The target was a DUF3846 domain-containing protein from an Oscillospiraceae bacterium.

Target sequence: MSKIRVLIKQPGEKARWEEIENDYKTMQQIVGGYVERIRIFSDLAILCNEEGKLRDLPYNLNVLGVDFVGTVIFVGVGRREFKNCPADVPATFRSLEVEP

Starting nanobody, numbered sequentially: EVQLVESGGGLVQAGESLRLSCAASGSFSEIIKMGWYRQPPGKQREGVAAIRSDGKTEYAESVKGRFAISKANAKNTVYLQMNSLRPEDTAVYYCKVEDLVPDYWGQGTQVTVSS

Predicted starting complex, target first:
Amino acid sequence: MSKIRVLIKQPGEKARWEEIENDYKTMQQIVGGYVERIRIFSDLAILCNEEGKLRDLPYNLNVLGVDFVGTVIFVGVGRREFKNCPADVPATFRSLEVEP
Amino acid sequence: EVQLVESGGGLVQAGESLRLSCAASGSFSEIIKMGWYRQPPGKQREGVAAIRSDGKTEYAESVKGRFAISKANAKNTVYLQMNSLRPEDTAVYYCKVEDLVPDYWGQGTQVTVSS
Repeated sequence: MSKIRVLIKQPGEKARWEEIENDYKTMQQIVGGYVERIRIFSDLAILCNEEGKLRDLPYNLNVLGVDFVGTVIFVGVGRREFKNCPADVPATFRSLEVEP
Repeated sequence: EVQLVESGGGLVQAGESLRLSCAASGSFSEIIKMGWYRQPPGKQREGVAAIRSDGKTEYAESVKGRFAISKANAKNTVYLQMNSLRPEDTAVYYCKVEDLVPDYWGQGTQVTVSS
């Protein structure tokens, strides 16, 4: 398995770049439950906790009109696998502050 | 390439049983969940039952206690045992496999339950 570079955004915190294993188990551990995959662009998805609203996870951010709760992962989308999050994501979304 | 082959549909009378199967073949990255959706005549496709990679099962409220989903060990084959069938269970049943990134769908199999 290879690692991919992603943006991780926790509620109330700036996003951070991280390298993570490119597998479901790792993504599940980060979001804290079963993963929901929300496609934002053809090459970009946001991963979040599928049961986040049911579990009353804290509000995190709004992206293109979609409210996200709990910890999220910004990840690049390939045909059959996720890949590195596009480097321009921090510049694309004004509300997304990233750690230096 | 991925292929889903559904079987077991047909015409039955109310109260009878049917068993659907879905054999998934091809190259998968990491199967997350397998299950069935159905589309009743003139209605939207709806979830029926699913089994996750950790073995947890999920059922629509309308089928709990009547339908049972199971997965064959060492194979990507799932079964739907449908007991106590009702006319409102009449639908095209679609197998779905959720892989890491893409979703795959079967062609559907008709289940018709007459009164």

All structures and binding changes here were predicted by a computational model, not measured.

## Mutant 1: P102→I

For P102→I in CDR3, the predicted binding outlook was positive. The proline had grazed target R37, R79 and R80, and isoleucine grazed only R37 and R79. Binder S29 lost its hydrogen bond to the target's R80 backbone, and binder E98 its salt bridge with R37. The contacts did not explain the gain, though removing proline may have relaxed the loop. The mutation was kept.

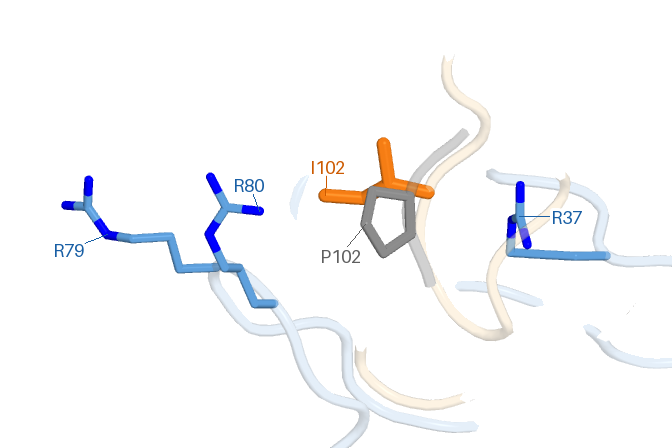
P102→I near target R37, R79 and R80, with the old side chain gray, the new one orange and target residues blue. Each close-up shows one of several predicted models, with close polar atoms joined by dashes; the text goes by what most predictions agree on, which may be fewer bonds.

## Mutant 2: S29→D, K56→L, D103→E

The model suggested that S29→D, K56→L and D103→E together severely hindered recognition. Binder S29 had lightly touched target R80, K56 had rested against target Y34, and D103 had formed a salt bridge with target R37. The mutant could not be placed reliably, and no single mutation could be blamed.

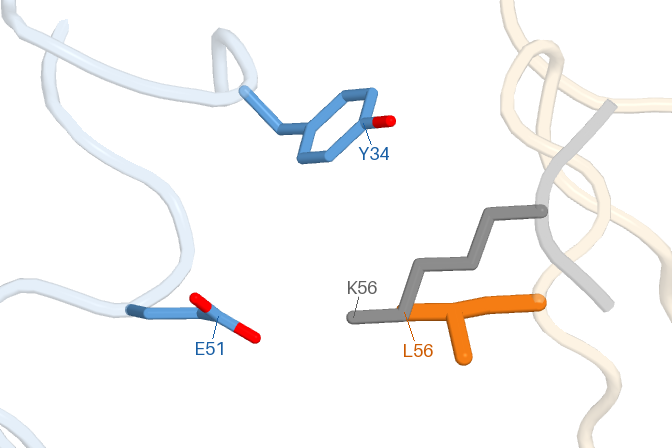
K56→L with target Y34 and E51.

## Mutant 3: R52→T

With R52→T in CDR2, expected binding was far weaker than for the best design so far. The arginine had lain against target Y34 and paired with target E50. No dependable complex emerged, perhaps because short, neutral threonine could replace neither interaction.

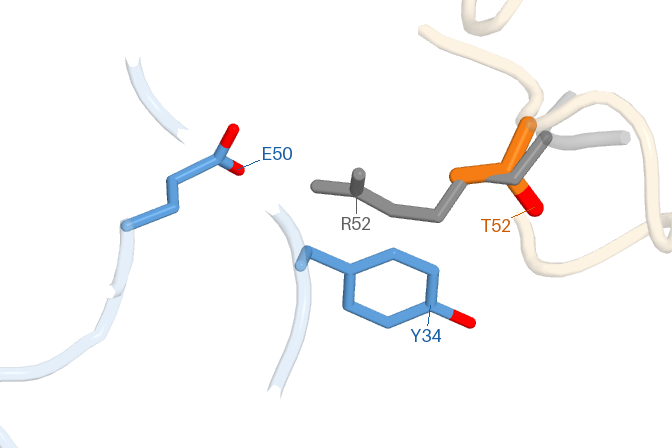
R52→T with target Y34 and E50.

## Mutant 4: E30→M

What E30→M in CDR1 did to predicted binding was reduce it sharply. The glutamate had packed against target Y24 and hydrogen-bonded to its backbone. Methionine has similar reach but no carboxylate to accept such a bond, which may explain why the model found no convincing pose.

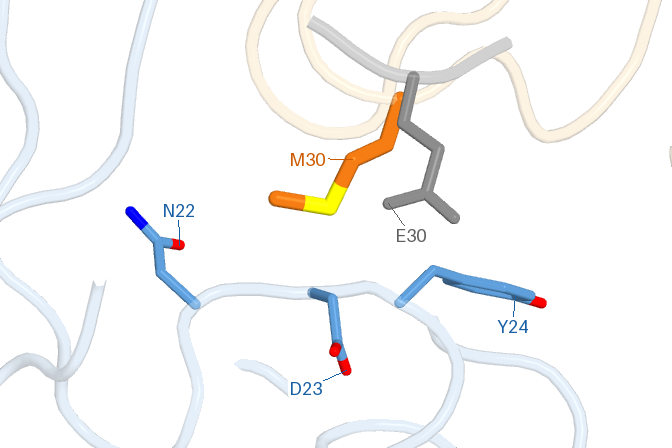
E30→M with target N22, D23 and Y24.

## Mutant 5: V101→E

With V101→E in CDR3, the nanobody was predicted to bind much worse. Valine had made a backbone hydrogen bond to target R37 and nestled against R80, E81 and F82. The mutant's placement was uncertain. A charge was probably costly to bury in this spot, despite the nearby arginines.

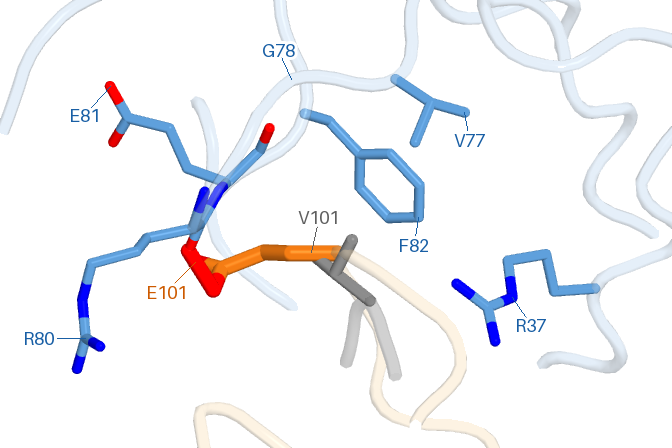
V101→E with target R37, V77, R80, E81 and F82.

## Mutant 6: S27→W, D54→I, D103→Y

For S27→W, D54→I and D103→Y, the predicted outlook was strongly negative. Binder S27 had brushed target R80, D54 had packed against and hydrogen-bonded to target Y34, and D103 had paired with target R37. The mutations added bulk and removed both carboxylates, but no trustworthy pose resulted, and their effects could not be separated.

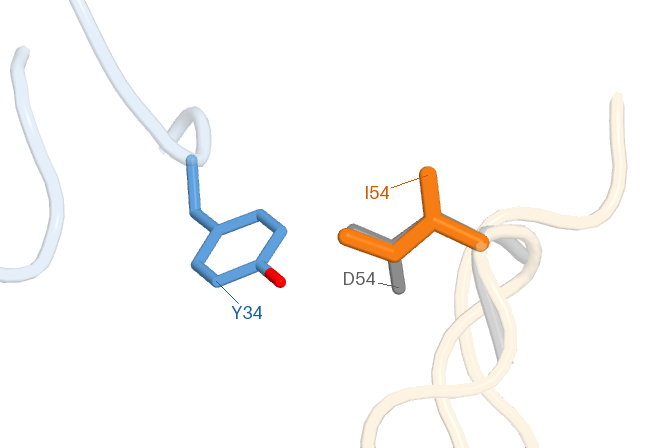
D54→I beside target Y34, with the mutant laid onto the earlier design's pose.

## Mutant 7: L100→Y

The model suggested that L100→Y in CDR3 hindered recognition. Leucine had packed against target Y24, M27 and F82, with a backbone hydrogen bond to R37. Tyrosine kept Y24 and F82 and added packing and hydrogen bonds at N22 and D23, but lost M27 and R37.

Binder I102 gained contact with target R80, while binder E30 and D99 lost hydrogen bonds to target Y24 and R37. The new polar contacts apparently could not repay the disturbance.

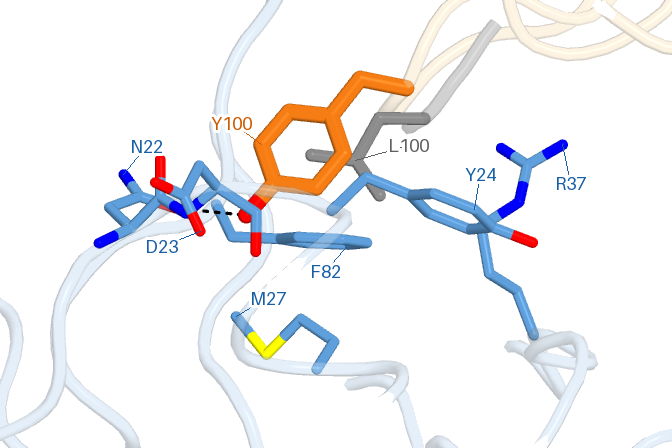
L100→Y with target N22, D23, Y24, M27, R37 and F82.

## Mutant 8: I32→M

With I32→M in CDR1, expected binding was stronger than for the best design so far. Both side chains packed against target Y24. Elsewhere, binder E30 gained contact with target D23, and binder E58 no longer sat close to the like-charged target E50. Flexible, unbranched methionine may have let the surfaces settle more comfortably. This mutation was carried forward with P102→I.

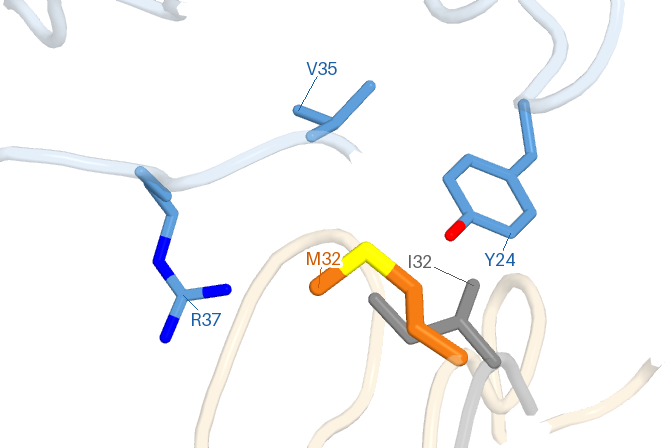
I32→M with target Y24, V35 and R37.

## Mutant 9: D54→E, L100→V, V101→M

What D54→E, L100→V and V101→M did to predicted binding was cut it greatly. Binder E54 and M101 kept their predecessors' contacts, but V100 no longer reached target M27. Binder S29 regained its bond to target R80, and binder E30 lost target D23. These modest shifts did not account for so large a drop.

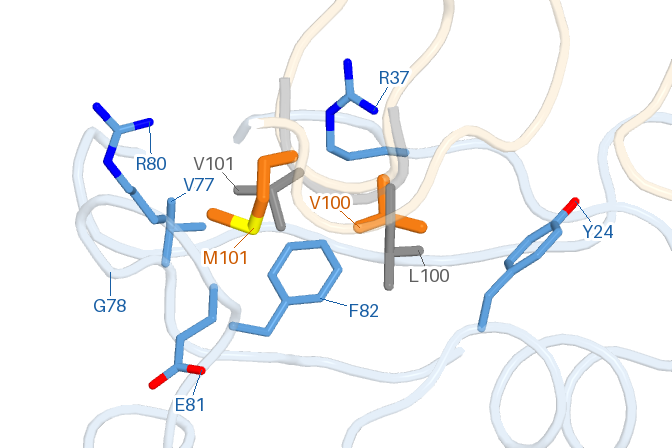
V101→M and L100→V with target Y24, R37, R80, E81 and F82.

## Mutant 10: D54→W, L100→F, V101→Y

Given D54→W, L100→F and V101→Y, the nanobody was predicted to bind far worse. Binder W54 touched target Y34 and E51 but lost the hydrogen bond to Y34. F100 kept leucine's contacts and added target D23, while Y101 traded its backbone bond to target R37 for bonds to N22.

Despite some added packing elsewhere, binder E30 lost its bond to target Y24, and binder K33 its salt bridge with target E50. Together, the aromatic rings seemed to enlarge the contact at the expense of polar anchors.

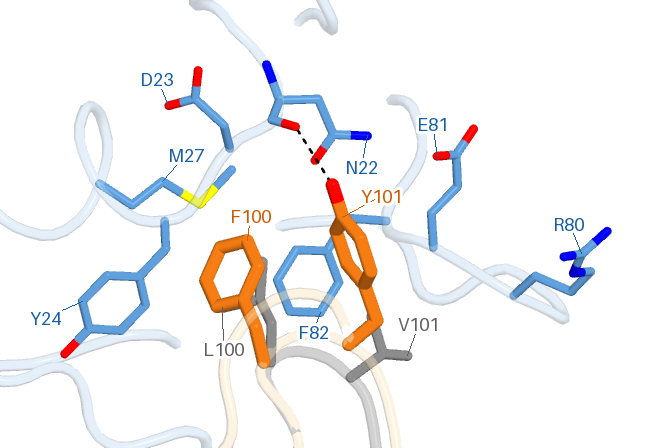
V101→Y and L100→F with target N22, D23, Y24, M27, R80, E81 and F82.

## Mutant 11: M32→F

For M32→F, the predicted outlook was decidedly negative. Phenylalanine still packed against target Y24, but binder E30 lost target D23, binder L100 lost target M27, and binder E58 again approached target E50. The rigid ring probably displaced neighbors that methionine had accommodated.

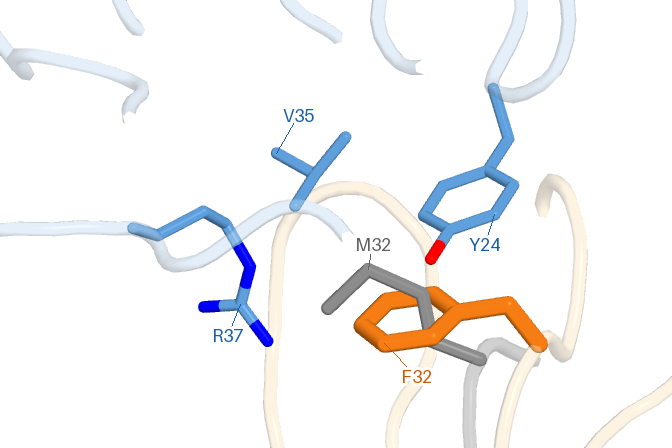
M32→F with target Y24, V35 and R37.

## Mutant 12: L100→Q

The model suggested that L100→Q greatly hindered recognition. Glutamine kept the backbone bond to target R37, packed against E81 and F82, and hydrogen-bonded to N22 and the F82 backbone, but gave up Y24 and M27. Binder V101 lost its own bond to R37. Even new links from binder E1 and S29 to target R80 did not compensate, suggesting that hydrophobic filling mattered more here than extra polar bonds.

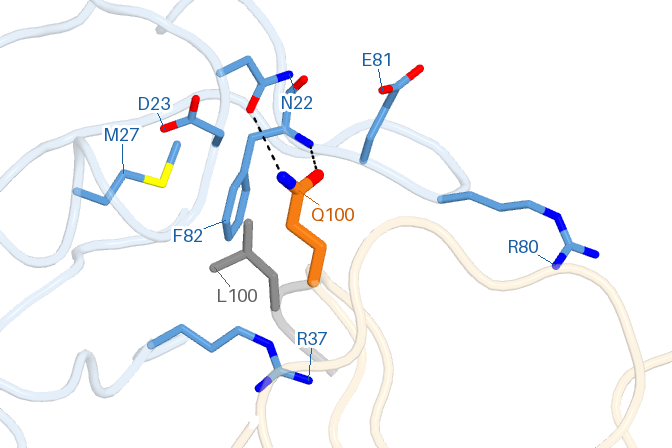
L100→Q with target N22, D23, M27, R37, R80, E81 and F82.

## Mutant 13: L100→V

With L100→V alone, expected binding was weaker than for the best design so far. Valine retained the backbone bond to target R37 and the contact with F82, but fell short of Y24 and M27. Hydrophobicity was apparently insufficient without leucine's reach.

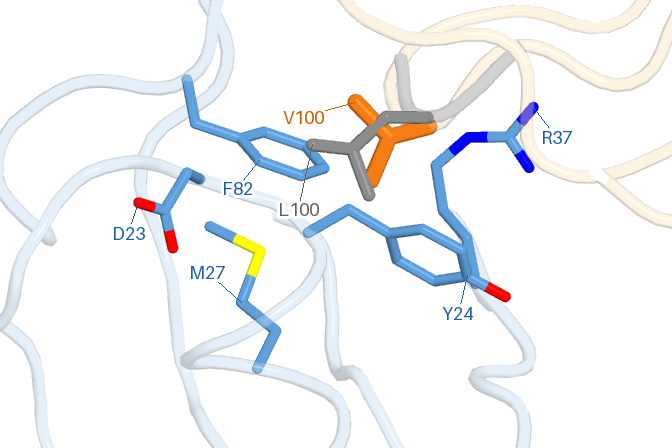
L100→V with target D23, Y24, M27, R37 and F82.

## Mutant 14: K33→R, R52→H, E58→K

What K33→R, R52→H and E58→K did to predicted binding was improve it. In CDR1, R33 kept lysine's salt bridge with target E50, packed against it as well, and added a hydrogen bond to the target's V35 backbone. In CDR2, H52 stayed against target Y34 but relinquished E50, while K58 formed a salt bridge with E50 where glutamate had made no steady contact. Binder M32 also reached target V35.

The positive charges around E50 had been rearranged and a nearby acid removed, plausibly covering for the loss of R52. No mutation could be credited alone, and all three were kept.

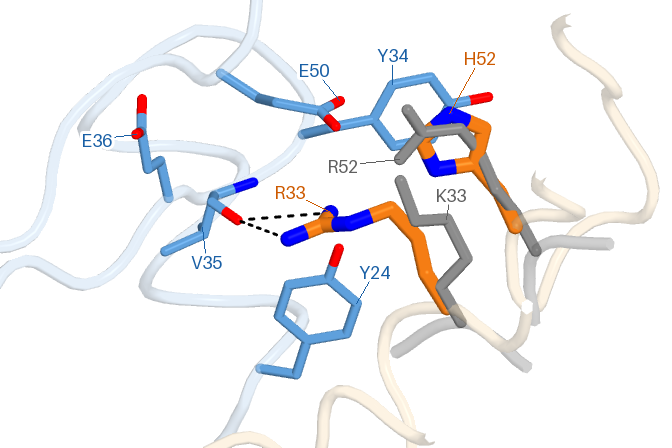
K33→R and R52→H with target Y24, Y34, V35, E36 and E50.

## Mutant 15: D54→E

Given D54→E in CDR2, the nanobody was predicted to bind worse. Both acids packed against and hydrogen-bonded to target Y34, so the contacts offered no explanation. The longer side chain may have held the same bond less comfortably.

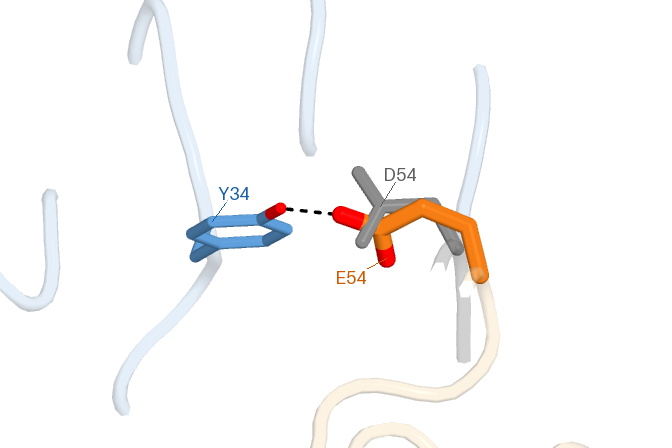
D54→E beside target Y34.

## Mutant 16: D99→N

For D99→N in CDR3, the predicted outlook was negative. The backbone hydrogen bond to target R37 persisted, and binder L100 gained contact with target D23. No lost contact explained the decline, although aspartate's charge may have supported the loop or attracted R37 from a distance.

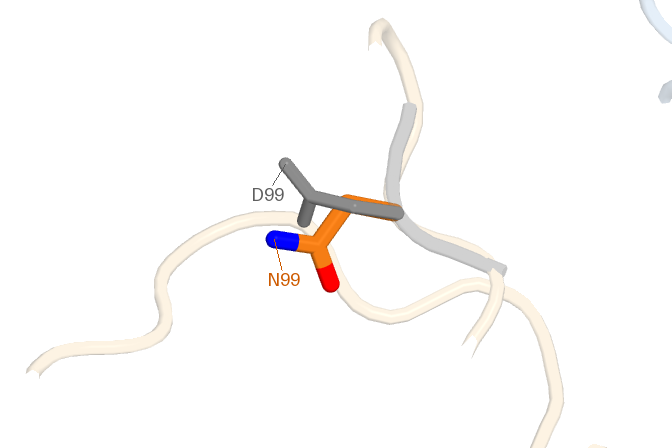
D99→N, with no target residue close enough to be drawn.

## Mutant 17: V101→K

The model suggested that V101→K severely hindered recognition. Lysine still packed against target R80, E81 and F82 and gained a salt bridge with E81, but lost valine's backbone bond to R37. With glutamate also faring poorly, the site seemed to prefer a compact, nonpolar residue to either charge.

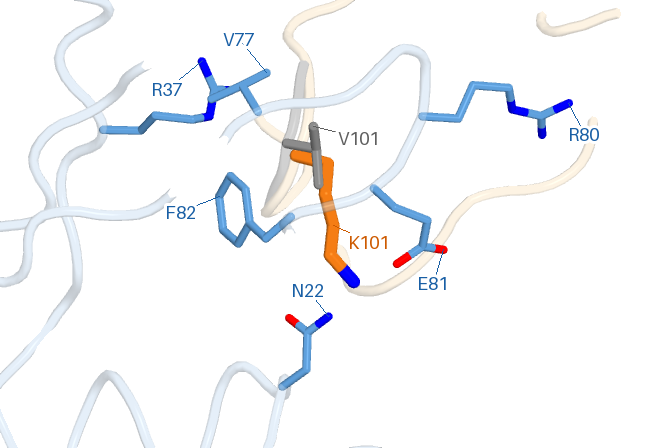
V101→K with target N22, R37, V77, R80, E81 and F82.

## What the predictions favored

The best design overall was mutant 14, carrying I32→M, K33→R, R52→H, E58→K and P102→I. It had a confidently modeled interface and was predicted to bind far better than the starting nanobody.

Final sequence: EVQLVESGGGLVQAGESLRLSCAASGSFSEIMRMGWYRQPPGKQREGVAAIHSDGKTKYAESVKGRFAISKANAKNTVYLQMNSLRPEDTAVYYCKVEDLVIDYWGQGTQVTVSS

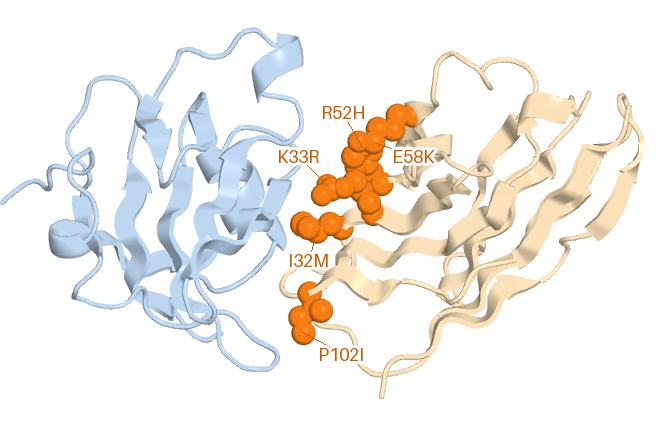
The final complex, with the target pale blue, the binder pale orange and side chains that differ from the start as orange spheres.

The predictions favored a CDR3 whose backbone, at D99, L100 and V101, hydrogen-bonded to target R37, with binder D103 supplying a salt bridge. Position 100 was best served by leucine, spanning target Y24, M27 and F82, and position 101 by compact valine against target R80, E81 and F82. Isoleucine surpassed proline at 102.

In CDR1, target Y24 favored a hydrogen-bonding glutamate at 30 and flexible methionine at 32. Target E50 was best met by positive charges, finally binder R33 and K58, while target Y34 was flanked by binder H52, K56 and a short, hydrogen-bonding D54.

The changes to avoid were charge at 101, a smaller or polar residue at 100, an aromatic ring at 32, threonine at 52, a longer acid at 54, and loss of the acid at 30 or 99. Extra contacts did not improve predicted binding when they came at the cost of the backbone bonds to target R37 or the hydrophobic packing beside it.